Nanobody variants against a bacterial DUF7662 domain-containing protein

A tryptophan in a helix, beside a short strand bearing two valines, is the landmark of this site on the target, a bacterial DUF7662 domain-containing protein. The site also takes in a polar loop, a second helix and a methionine near the end of the chain.

Target sequence: MKQRSAHTGTANSAMAKYDPLRDHLKNSATGTVTLSFARIDELVGGLPRSARTHRAWWSNHEGRHVQAQAWLAAGRTVTSVDLVREQVAFQRMA

Starting nanobody: EVQLVESGGGLVQPGGSLTLSCAASGFTISGYLLAWYRQAPGKKRELVAGVWPSGGKVYMDSVKGRFTISRDNAKNSVYLQMNSLRAEDTAVYYCAAVRGRFPGRFYWGQGTLVTVSS

Structure prediction before any mutation:
Amino acid sequence: MKQRSAHTGTANSAMAKYDPLRDHLKNSATGTVTLSFARIDELVGGLPRSARTHRAWWSNHEGRHVQAQAWLAAGRTVTSVDLVREQVAFQRMA
Amino acid sequence: EVQLVESGGGLVQPGGSLTLSCAASGFTISGYLLAWYRQAPGKKRELVAGVWPSGGKVYMDSVKGRFTISRDNAKNSVYLQMNSLRAEDTAVYYCAAVRGRFPGRFYWGQGTLVTVSS
Repeated sequence: MKQRSAHTGTANSAMAKYDPLRDHLKNSATGTVTLSFARIDELVGGLPRSARTHRAWWSNHEGRHVQAQAWLAAGRTVTSVDLVREQVAFQRMA
Repeated sequence: EVQLVESGGGLVQPGGSLTLSCAASGFTISGYLLAWYRQAPGKKRELVAGVWPSGGKVYMDSVKGRFTISRDNAKNSVYLQMNSLRAEDTAVYYCAAVRGRFPGRFYWGQGTLVTVSS
């Protein structure tokens, strides 16, 4: 994983918005990690409204999804999304 | 029934090139995200490159400009062209295919070893 450089007070680097989610998922030892939308929002500095309202936003394979790169780079896929309880499950690709 | 079979791995000198191939059987790749992952000794498996059904591509930073992923739906295959190889590229390379919204479905190949050594 690329070391985070100091970003305080500077223009955005090449670091992707969802890298903190990737790092969290990489560091998790369990086969399935379930995170609340609130936790993901905290990790990535703002979860967009579409993520909270559209199940397809969490798709593993449809279109180009910069967010999907994050969990796929962590070796995981999204296996469930609960818009009512506001939770997402990420399963290790074993 | 469903298989991903990698080939093209081997021993190569730094600065050299290899082409990895992954042939799928038992399913049609056209609707799948196809990806190459690698695992070096003592490290976690990491995404190297991916190509979506739409044609969109992603690469890890350390391989951008050196590696090219491509898919050939007619041959039911995905490829990784690796140029300007470095010692840190030494790893077992795995092909993966991902589809499905919930639950996601994924398949792994058995891996092919790439060794970059002078």

All structures here are computed, and the effect of each mutation is inferred from those predictions rather than measured. Residues are numbered sequentially along each chain, not by an antibody scheme. Each variant is made from the parent, meaning the best design so far.

At the start, the binder's CDR3 lays Phe102 against target Arg55, Trp58 and the strand from Val78 to Val81, while its Arg101 pairs with target Glu62. Binder Leu33, Tyr37 and Leu47 meet the target helix at Leu72 and Ala73, and binder Phe106 and Trp108 rest on target Met93.

Variant 1 changes valine 58 to phenylalanine in CDR2 and glycine 100 to glutamate in CDR3. The predicted effect on binding, judged against the starting design, is an improvement. Phe58 keeps valine's contact with target Gln69, plausibly offering it a broader face. Gly100 made a backbone hydrogen bond to target His61, whereas Glu100 lies against that histidine and bonds backbone to backbone with target Asn60. The pose shifts: binder Trp52 trades target Gly63 for Glu62, which also bonds to binder Ser54. Neither mutation can be credited alone, and both carry forward.

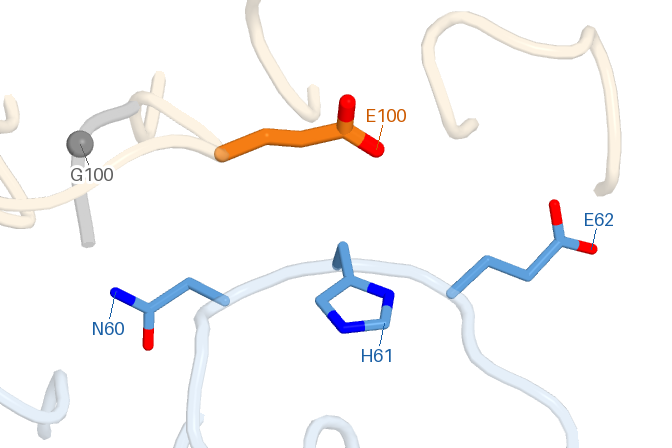
Glycine 100 to glutamate near target Asn60, His61 and Glu62, with the old binder laid onto the new pose, the old side chain gray, the new one orange and target residues blue. In every panel, a dashed line is a polar contact in that particular model; the text follows the consensus of the predictions, so the two can differ.

Variant 2 changes lysine 57 to threonine in CDR2 and phenylalanine 106 to tyrosine in CDR3. Computationally, it binds more favorably than the parent. Position 57 has no lasting target contact with either residue. Tyr106 keeps a ring on target Met93 and adds a hydrogen bond to the backbone of target Ala94. A hydroxyl added without sacrificing packing is the likelier explanation, although an indirect effect of Thr57 is possible. This becomes the parent.

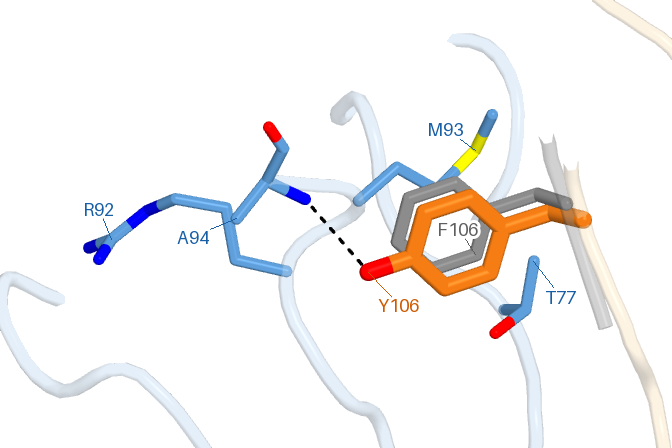
Phenylalanine 106 to tyrosine beside target Thr77, Arg92, Met93 and Ala94.

Variant 3 changes arginine 99 to glycine and tyrosine 106 back to phenylalanine, both in CDR3. Predicted affinity is reduced. Arg99 only grazed target Asn60, and Gly99 makes a backbone hydrogen bond to it. Phe106 stays on target Met93 but loses the bond to Ala94, which may outweigh that gain. The parent stays.

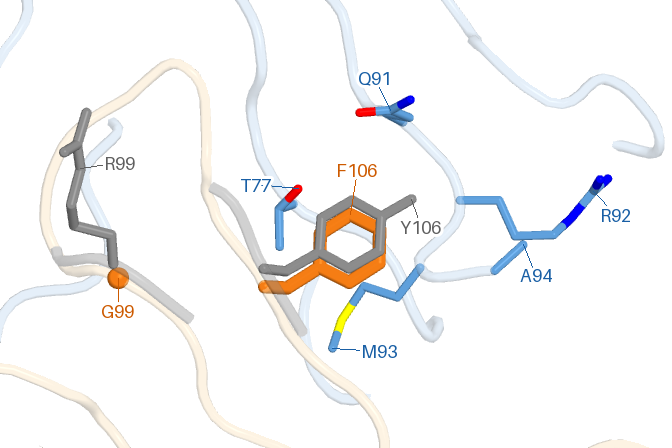
Tyrosine 106 to phenylalanine and arginine 99 to glycine, with target Arg92, Met93 and Ala94.

Variant 4 changes glutamate 100 to tryptophan and phenylalanine 102 to glutamine. It appears in the model to bind far less strongly than the parent, and it cannot be placed reliably on the target. In the parent, Phe102 sits against target Ser59, Val78 and Val81. A polar amide probably suits those valines poorly, and a bulky Trp100 may crowd target Asn60 and His61. Neither mutation is kept.

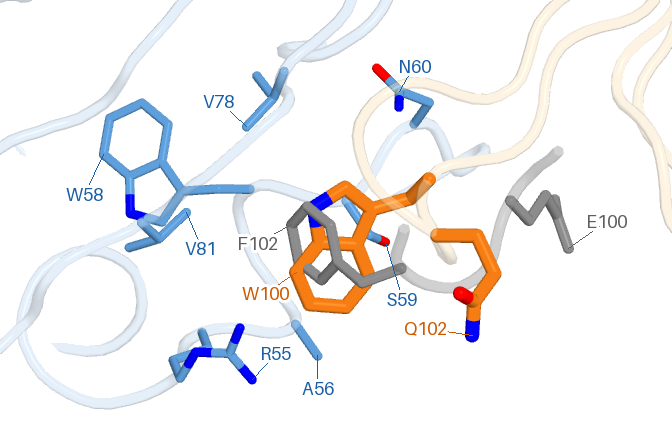
Glutamate 100 to tryptophan and phenylalanine 102 to glutamine, overlaid on the parent's pose near target Trp58, Asn60, Val78 and Val81.

Variant 5 changes serine 54 to asparagine in CDR2 and arginine 99 to glycine. With these, the binder is predicted to grip the target better. The mutated residues do not explain it directly: Asn54 gives up serine's hydrogen bond to target Glu62, and Gly99 merely brushes target His61. Elsewhere, binder Arg101 regains its salt bridge with Glu62 and binder Leu33 returns to His61, while binder Trp52 and Val98 shed some packing. A flexible glycine may let CDR3 settle differently. This becomes the parent, and it casts suspicion on Phe106 in variant 3.

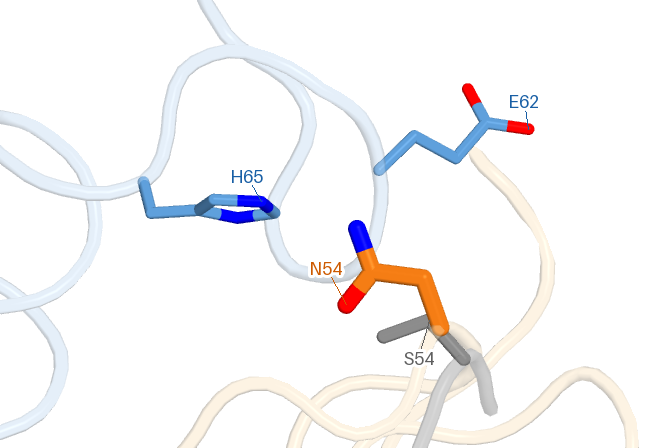
Serine 54 to asparagine near target Glu62 and His65.

Variant 6 changes phenylalanine 102 to tyrosine and tyrosine 106 to leucine. The computed effect on binding is a large reduction, with no dependable pose. The parent's Phe102 touches target Arg55, Trp58, Val78, Thr79 and Val81, where an added hydroxyl may be costly to bury. Leucine at 106 offers target Met93 and Ala94 neither ring nor hydroxyl. Either could be responsible, and both are dropped.

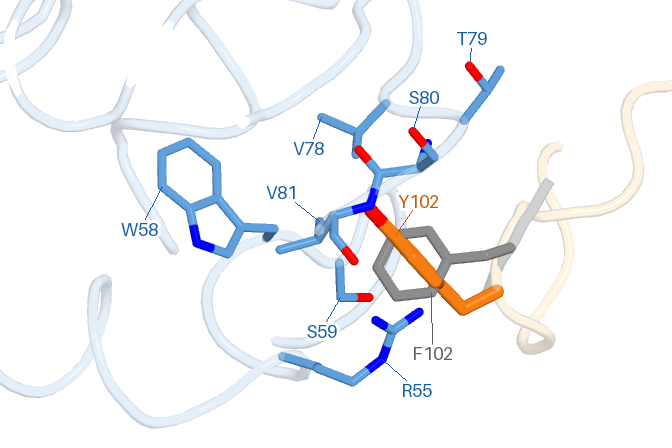
Phenylalanine 102 to tyrosine among target Arg55, Trp58, Val78 and Val81.

Variant 7 changes tryptophan 52 to tyrosine in CDR2 and tyrosine 106 to phenylalanine. Its modelled binding compares unfavorably with the parent's. Trp52 lay against target His61 and His65. Tyr52 instead meets target Gly63 and Arg64, and hydrogen bonds to Gln69 and the His65 backbone. Phe106 again lacks the bond to target Ala94. The new polar contacts apparently do not repay these losses, and the parent stands.

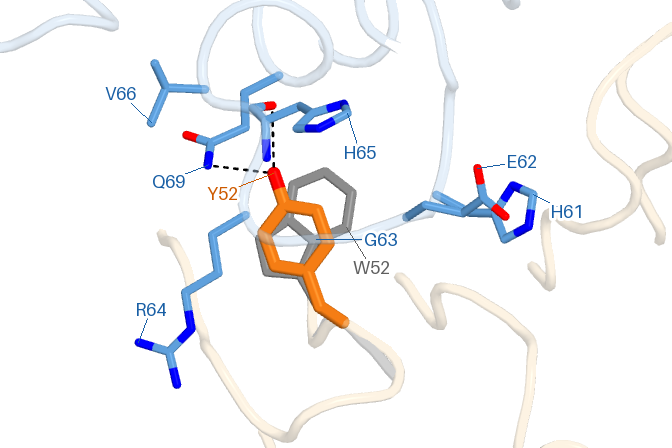
Tryptophan 52 to tyrosine near target His61, Gly63, Arg64, His65 and Gln69.

Variant 8 changes arginine 101 to valine and phenylalanine 102 to serine. Predicted affinity falls sharply. Val101 leaves target Ala56 and the Glu62 salt bridge for Ser59 and the strand from Val78 to Ser80, while Ser102 hardly reaches target Thr79. Valine thus covers part of the strand that the ring vacates, but seems a poor substitute, as it does not reach target Trp58. The variant is set aside.

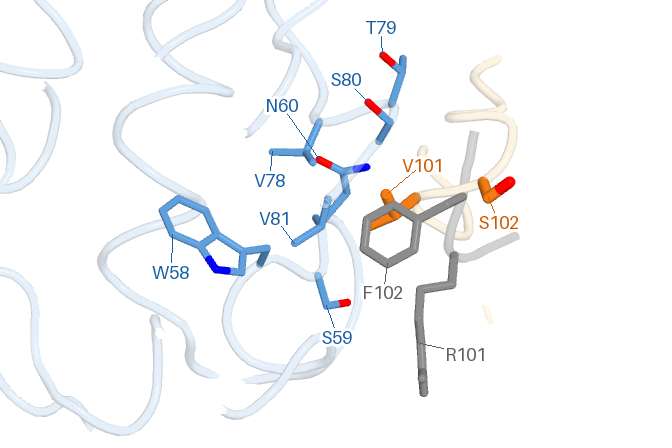
Arginine 101 to valine and phenylalanine 102 to serine, with target Trp58, Ser59 and Val78 through Val81.

Variant 9 changes arginine 101 to tyrosine and proline 103 to serine in CDR3. The prediction suggests weaker binding than the parent's. Tyr101 rests on target Ser59 and has no pairing with Glu62. Ser103 keeps only a trace of proline's contact with target Thr79, and binder Phe102 slips off target Val78 and Thr79. Proline's rigidity may help hold the neighbouring ring against the strand. The parent is unchanged.

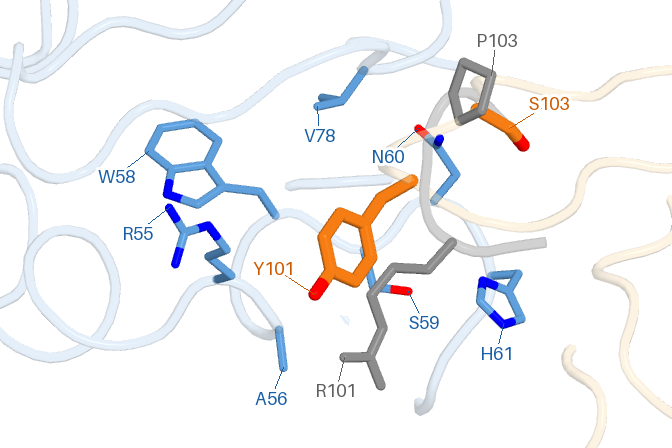
Arginine 101 to tyrosine and proline 103 to serine near target Ala56, Ser59 and Val78.

Variant 10 changes valine 98 to aspartate in CDR3 and arginine 101 to tyrosine. The expected effect is a large loss of binding, and no trustworthy pose emerges. Val98 lay against target Asn60, and a carboxylate in that spot may lose its water without finding a partner. The salt bridge from position 101 is also removed, so the blame cannot be divided. Neither mutation carries forward.

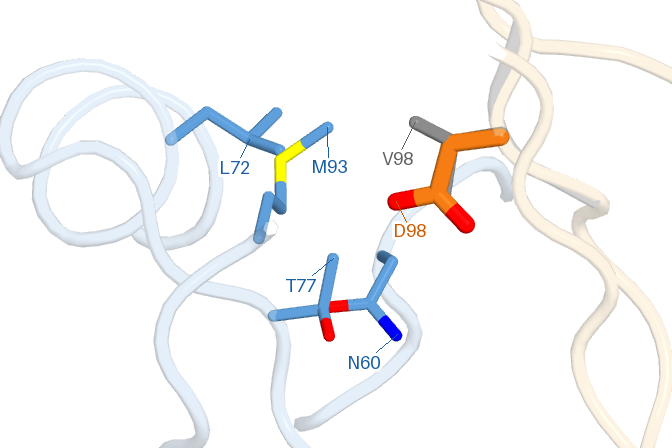
Valine 98 to aspartate, overlaid on the parent's pose near target Asn60, Leu72, Thr77 and Met93.

Variant 11 changes leucine 33 to serine in CDR1 and phenylalanine 58 to lysine. Computationally, it binds far less favorably than the parent, and its placement is uncertain. Leu33 spanned target His61 and Leu72, which serine is probably too short and polar to do. Lysine puts a flexible, charged chain where a flat ring met target Gln69. Both are discarded.

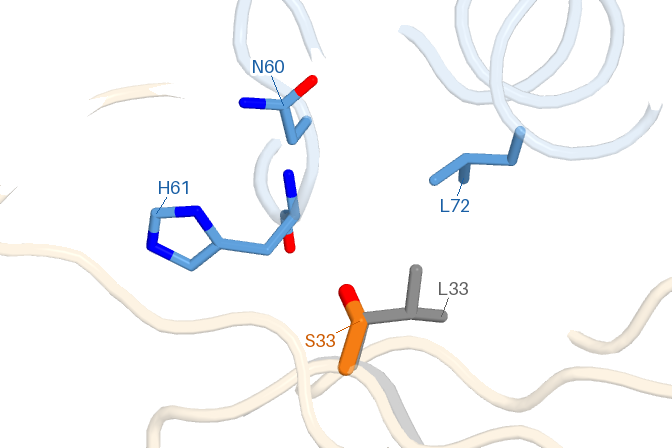
Leucine 33 to serine, overlaid on the parent's pose near target Asn60, His61 and Leu72.

Variant 12 changes phenylalanine 58 to glycine and proline 103 to histidine. Predicted affinity is severely compromised, and the model settles on no clear arrangement. Glycine leaves no side chain to meet target Gln69, while histidine replaces the compact, rigid residue on target Thr79. Two separate parts of the interface are probably weakened at once. The parent stays.

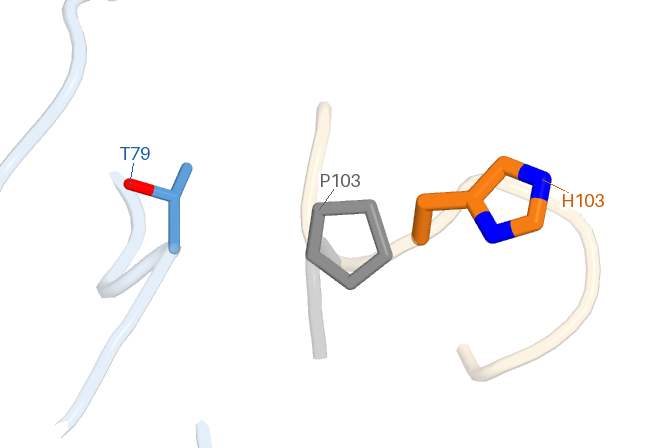
Proline 103 to histidine, overlaid on the parent's pose beside target Thr79.

Variant 13 changes proline 103 to glycine and glycine 104 to asparagine in CDR3. It seems from the model to bind far less strongly than the parent. Gly103 lets go of target Thr79, and position 104, formerly just touching target Asn60, makes a backbone hydrogen bond to target Thr77. The pose shifts, parting binder Arg101 from target Glu62 and binder Phe102 from target Arg55 and Trp58. The proline and glycine probably shape the turn that presents those side chains, and both are retained.

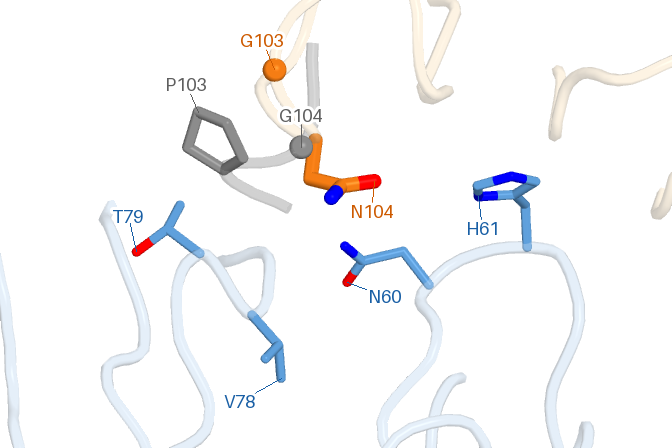
Proline 103 to glycine and glycine 104 to asparagine near target Asn60, His61, Val78 and Thr79.

Variant 14 changes phenylalanine 58 to methionine and tyrosine 106 to phenylalanine. With these, the predicted grip is much worse. Met58 still meets target Gln69 and Phe106 still meets target Met93, but the Ala94 bond goes, and binder Phe102 loses target Trp58. Binder Trp52 gains hydrogen bonds to the target backbone at Asn60 and Gly63, so the contacts do not fully explain so large a drop. The variant is not kept.

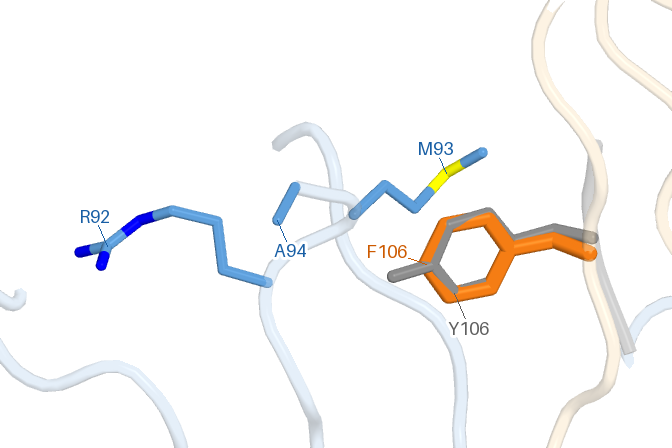
Tyrosine 106 to phenylalanine beside target Arg92, Met93 and Ala94.

Variant 15 changes glutamate 100 to leucine and tyrosine 106 to serine. Judged against the parent, the predicted effect is a large reduction in binding. Leu100 lies against target Asn60 and His61, where glutamate only skimmed the histidine. Ser106 touches target Met93 but makes no bond to Ala94, suggesting that a hydroxyl needs tyrosine's reach. The binder's Arg101 salt bridge also disappears, as does the contact of its Phe102 with target Trp58. Both mutations are dropped.

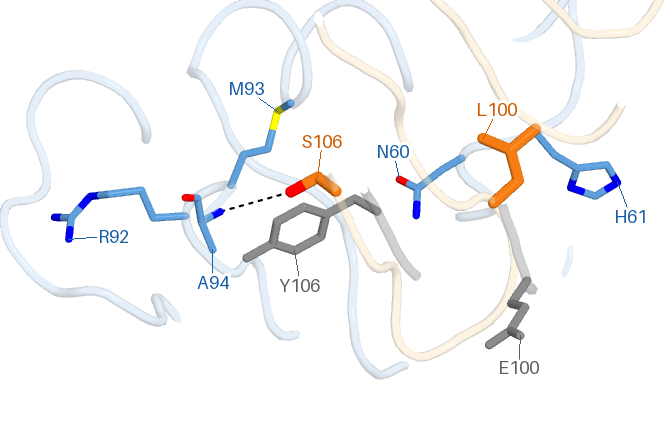
Glutamate 100 to leucine and tyrosine 106 to serine, with target Asn60, His61, Met93 and Ala94.

Variant 16 changes arginine 101 to tyrosine and tyrosine 106 to aspartate. Its computed binding compares very unfavorably with the parent's, with no reliable pose to inspect. Aspartate is short and charged, probably a poor partner for the nonpolar side chain of target Met93, and Tyr101 cannot supply a positive charge for target Glu62. The parent stands.

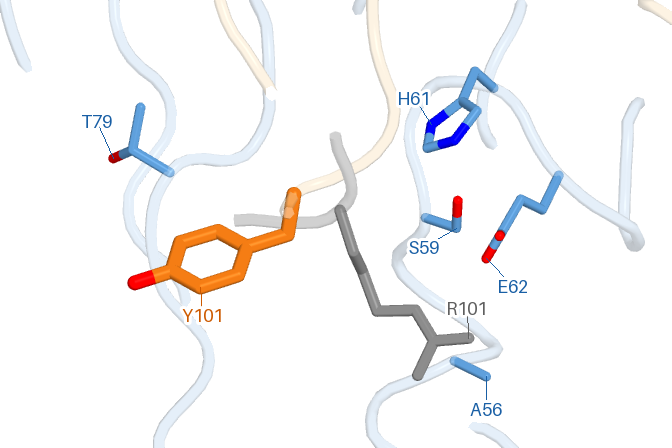
Arginine 101 to tyrosine, overlaid on the parent's pose near target Ala56, Ser59, His61 and Glu62.

Variant 17 changes glycine 104 to asparagine and tyrosine 106 to phenylalanine. Expected affinity is much lower. Asn104 hydrogen bonds to target Asn60, but Phe106 gives up target Ala94. As in variant 13, binder Arg101 loses target Glu62 and binder Phe102 loses target Arg55 and Trp58. Because Pro103 is intact here, the repeated pattern suggests that asparagine at 104 disturbs the loop. Neither mutation is kept.

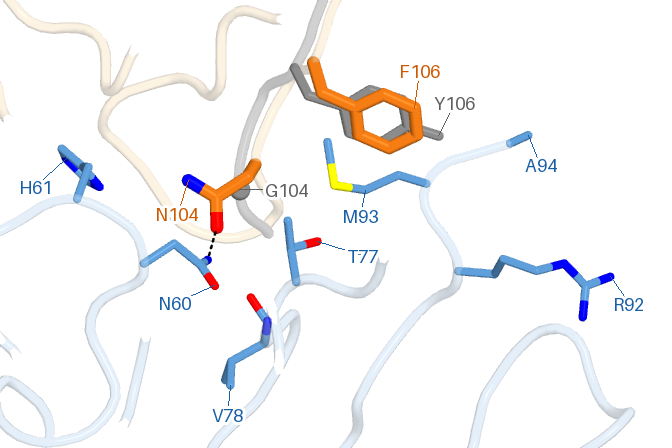
Glycine 104 to asparagine and tyrosine 106 to phenylalanine near target Asn60, Thr77, Met93 and Ala94.

Variant 18 changes valine 98 to leucine and arginine 101 to tyrosine. It is predicted to bind about as strongly as the parent. Position 98 moves from target Asn60 to Met93, a natural partner for leucine. Tyr101 lies along target Ala56, Ser59, His61 and Glu62, replacing the salt bridge with a hydrogen bond to Glu62. Tyrosine is therefore tolerable here, at least alongside Leu98, which suggests that its companion mutations mattered in variants 9, 10 and 16. Without a gain, the parent stays.

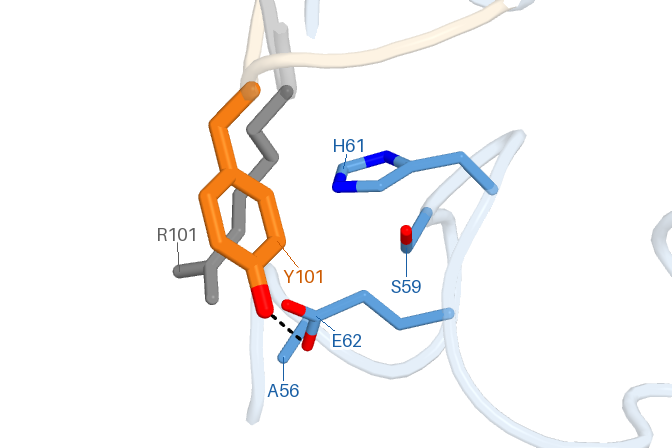
Arginine 101 to tyrosine beside target Ala56, Ser59, His61 and Glu62.

Variant 19 changes tryptophan 52 to serine and valine 98 to asparagine. The modelled grip is far worse, and the binder finds no well-defined position. Serine removes the broad ring that covered target His61 and His65, and asparagine makes the contact with target Asn60 polar. Lost nonpolar packing is a plausible cause at either position, and neither mutation is kept.

The best design overall is variant 5, predicted to bind far better than the start and with a confidently modelled interface. It carries serine 54 to asparagine, lysine 57 to threonine, valine 58 to phenylalanine, arginine 99 to glycine, glycine 100 to glutamate and phenylalanine 106 to tyrosine, and it retains the Trp52 and Val98 that variant 19 replaces.

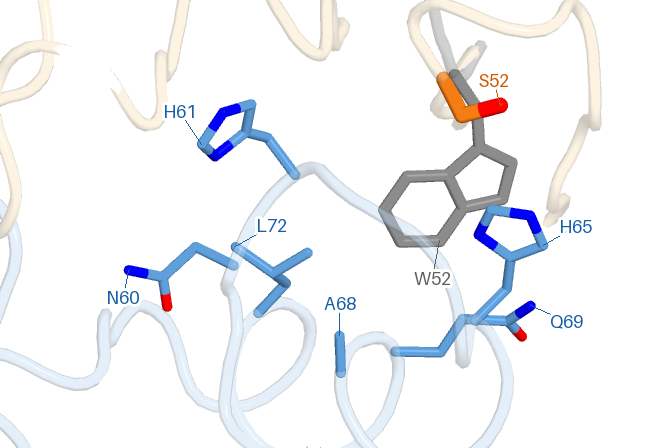
Tryptophan 52 to serine, overlaid on the parent's pose near target His61, His65 and Gln69.

Final nanobody: EVQLVESGGGLVQPGGSLTLSCAASGFTISGYLLAWYRQAPGKKRELVAGVWPNGGTFYMDSVKGRFTISRDNAKNSVYLQMNSLRAEDTAVYYCAAVGERFPGRYYWGQGTLVTVSS

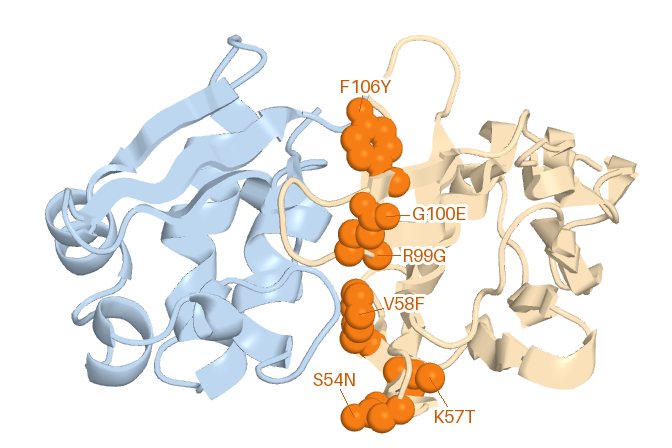
The whole final complex, with the target pale blue, the binder pale orange and the side chains that differ from the start as orange spheres.

Since mutations come in pairs, the preferences at single positions are inferences. The predictions favor a CDR3 with phenylalanine at 102 against target Trp58 and the strand valines, followed by proline and glycine to hold the turn. They favor tyrosine at 106, which both covers target Met93 and bonds to the Ala94 backbone. Position 101 does best when it engages target Glu62, as arginine or, alongside Leu98, as tyrosine. An aliphatic residue suits position 98, and glycine and glutamate serve at 99 and 100 with little direct contact.

Outside CDR3, the favored binder sets Leu33 on target His61 and Leu72, Trp52 on target His61 and His65, and Phe58 on target Gln69. Its framework residues Tyr37, Arg45, Leu47 and Trp108, never varied here, add contacts around target Leu72 and Met93. The predictions disfavor small polar or charged replacements at the packing positions, a hydroxyl on the ring at 102, and new hydrogen bonds gained at the cost of pulling binder Phe102 away from the target's tryptophan.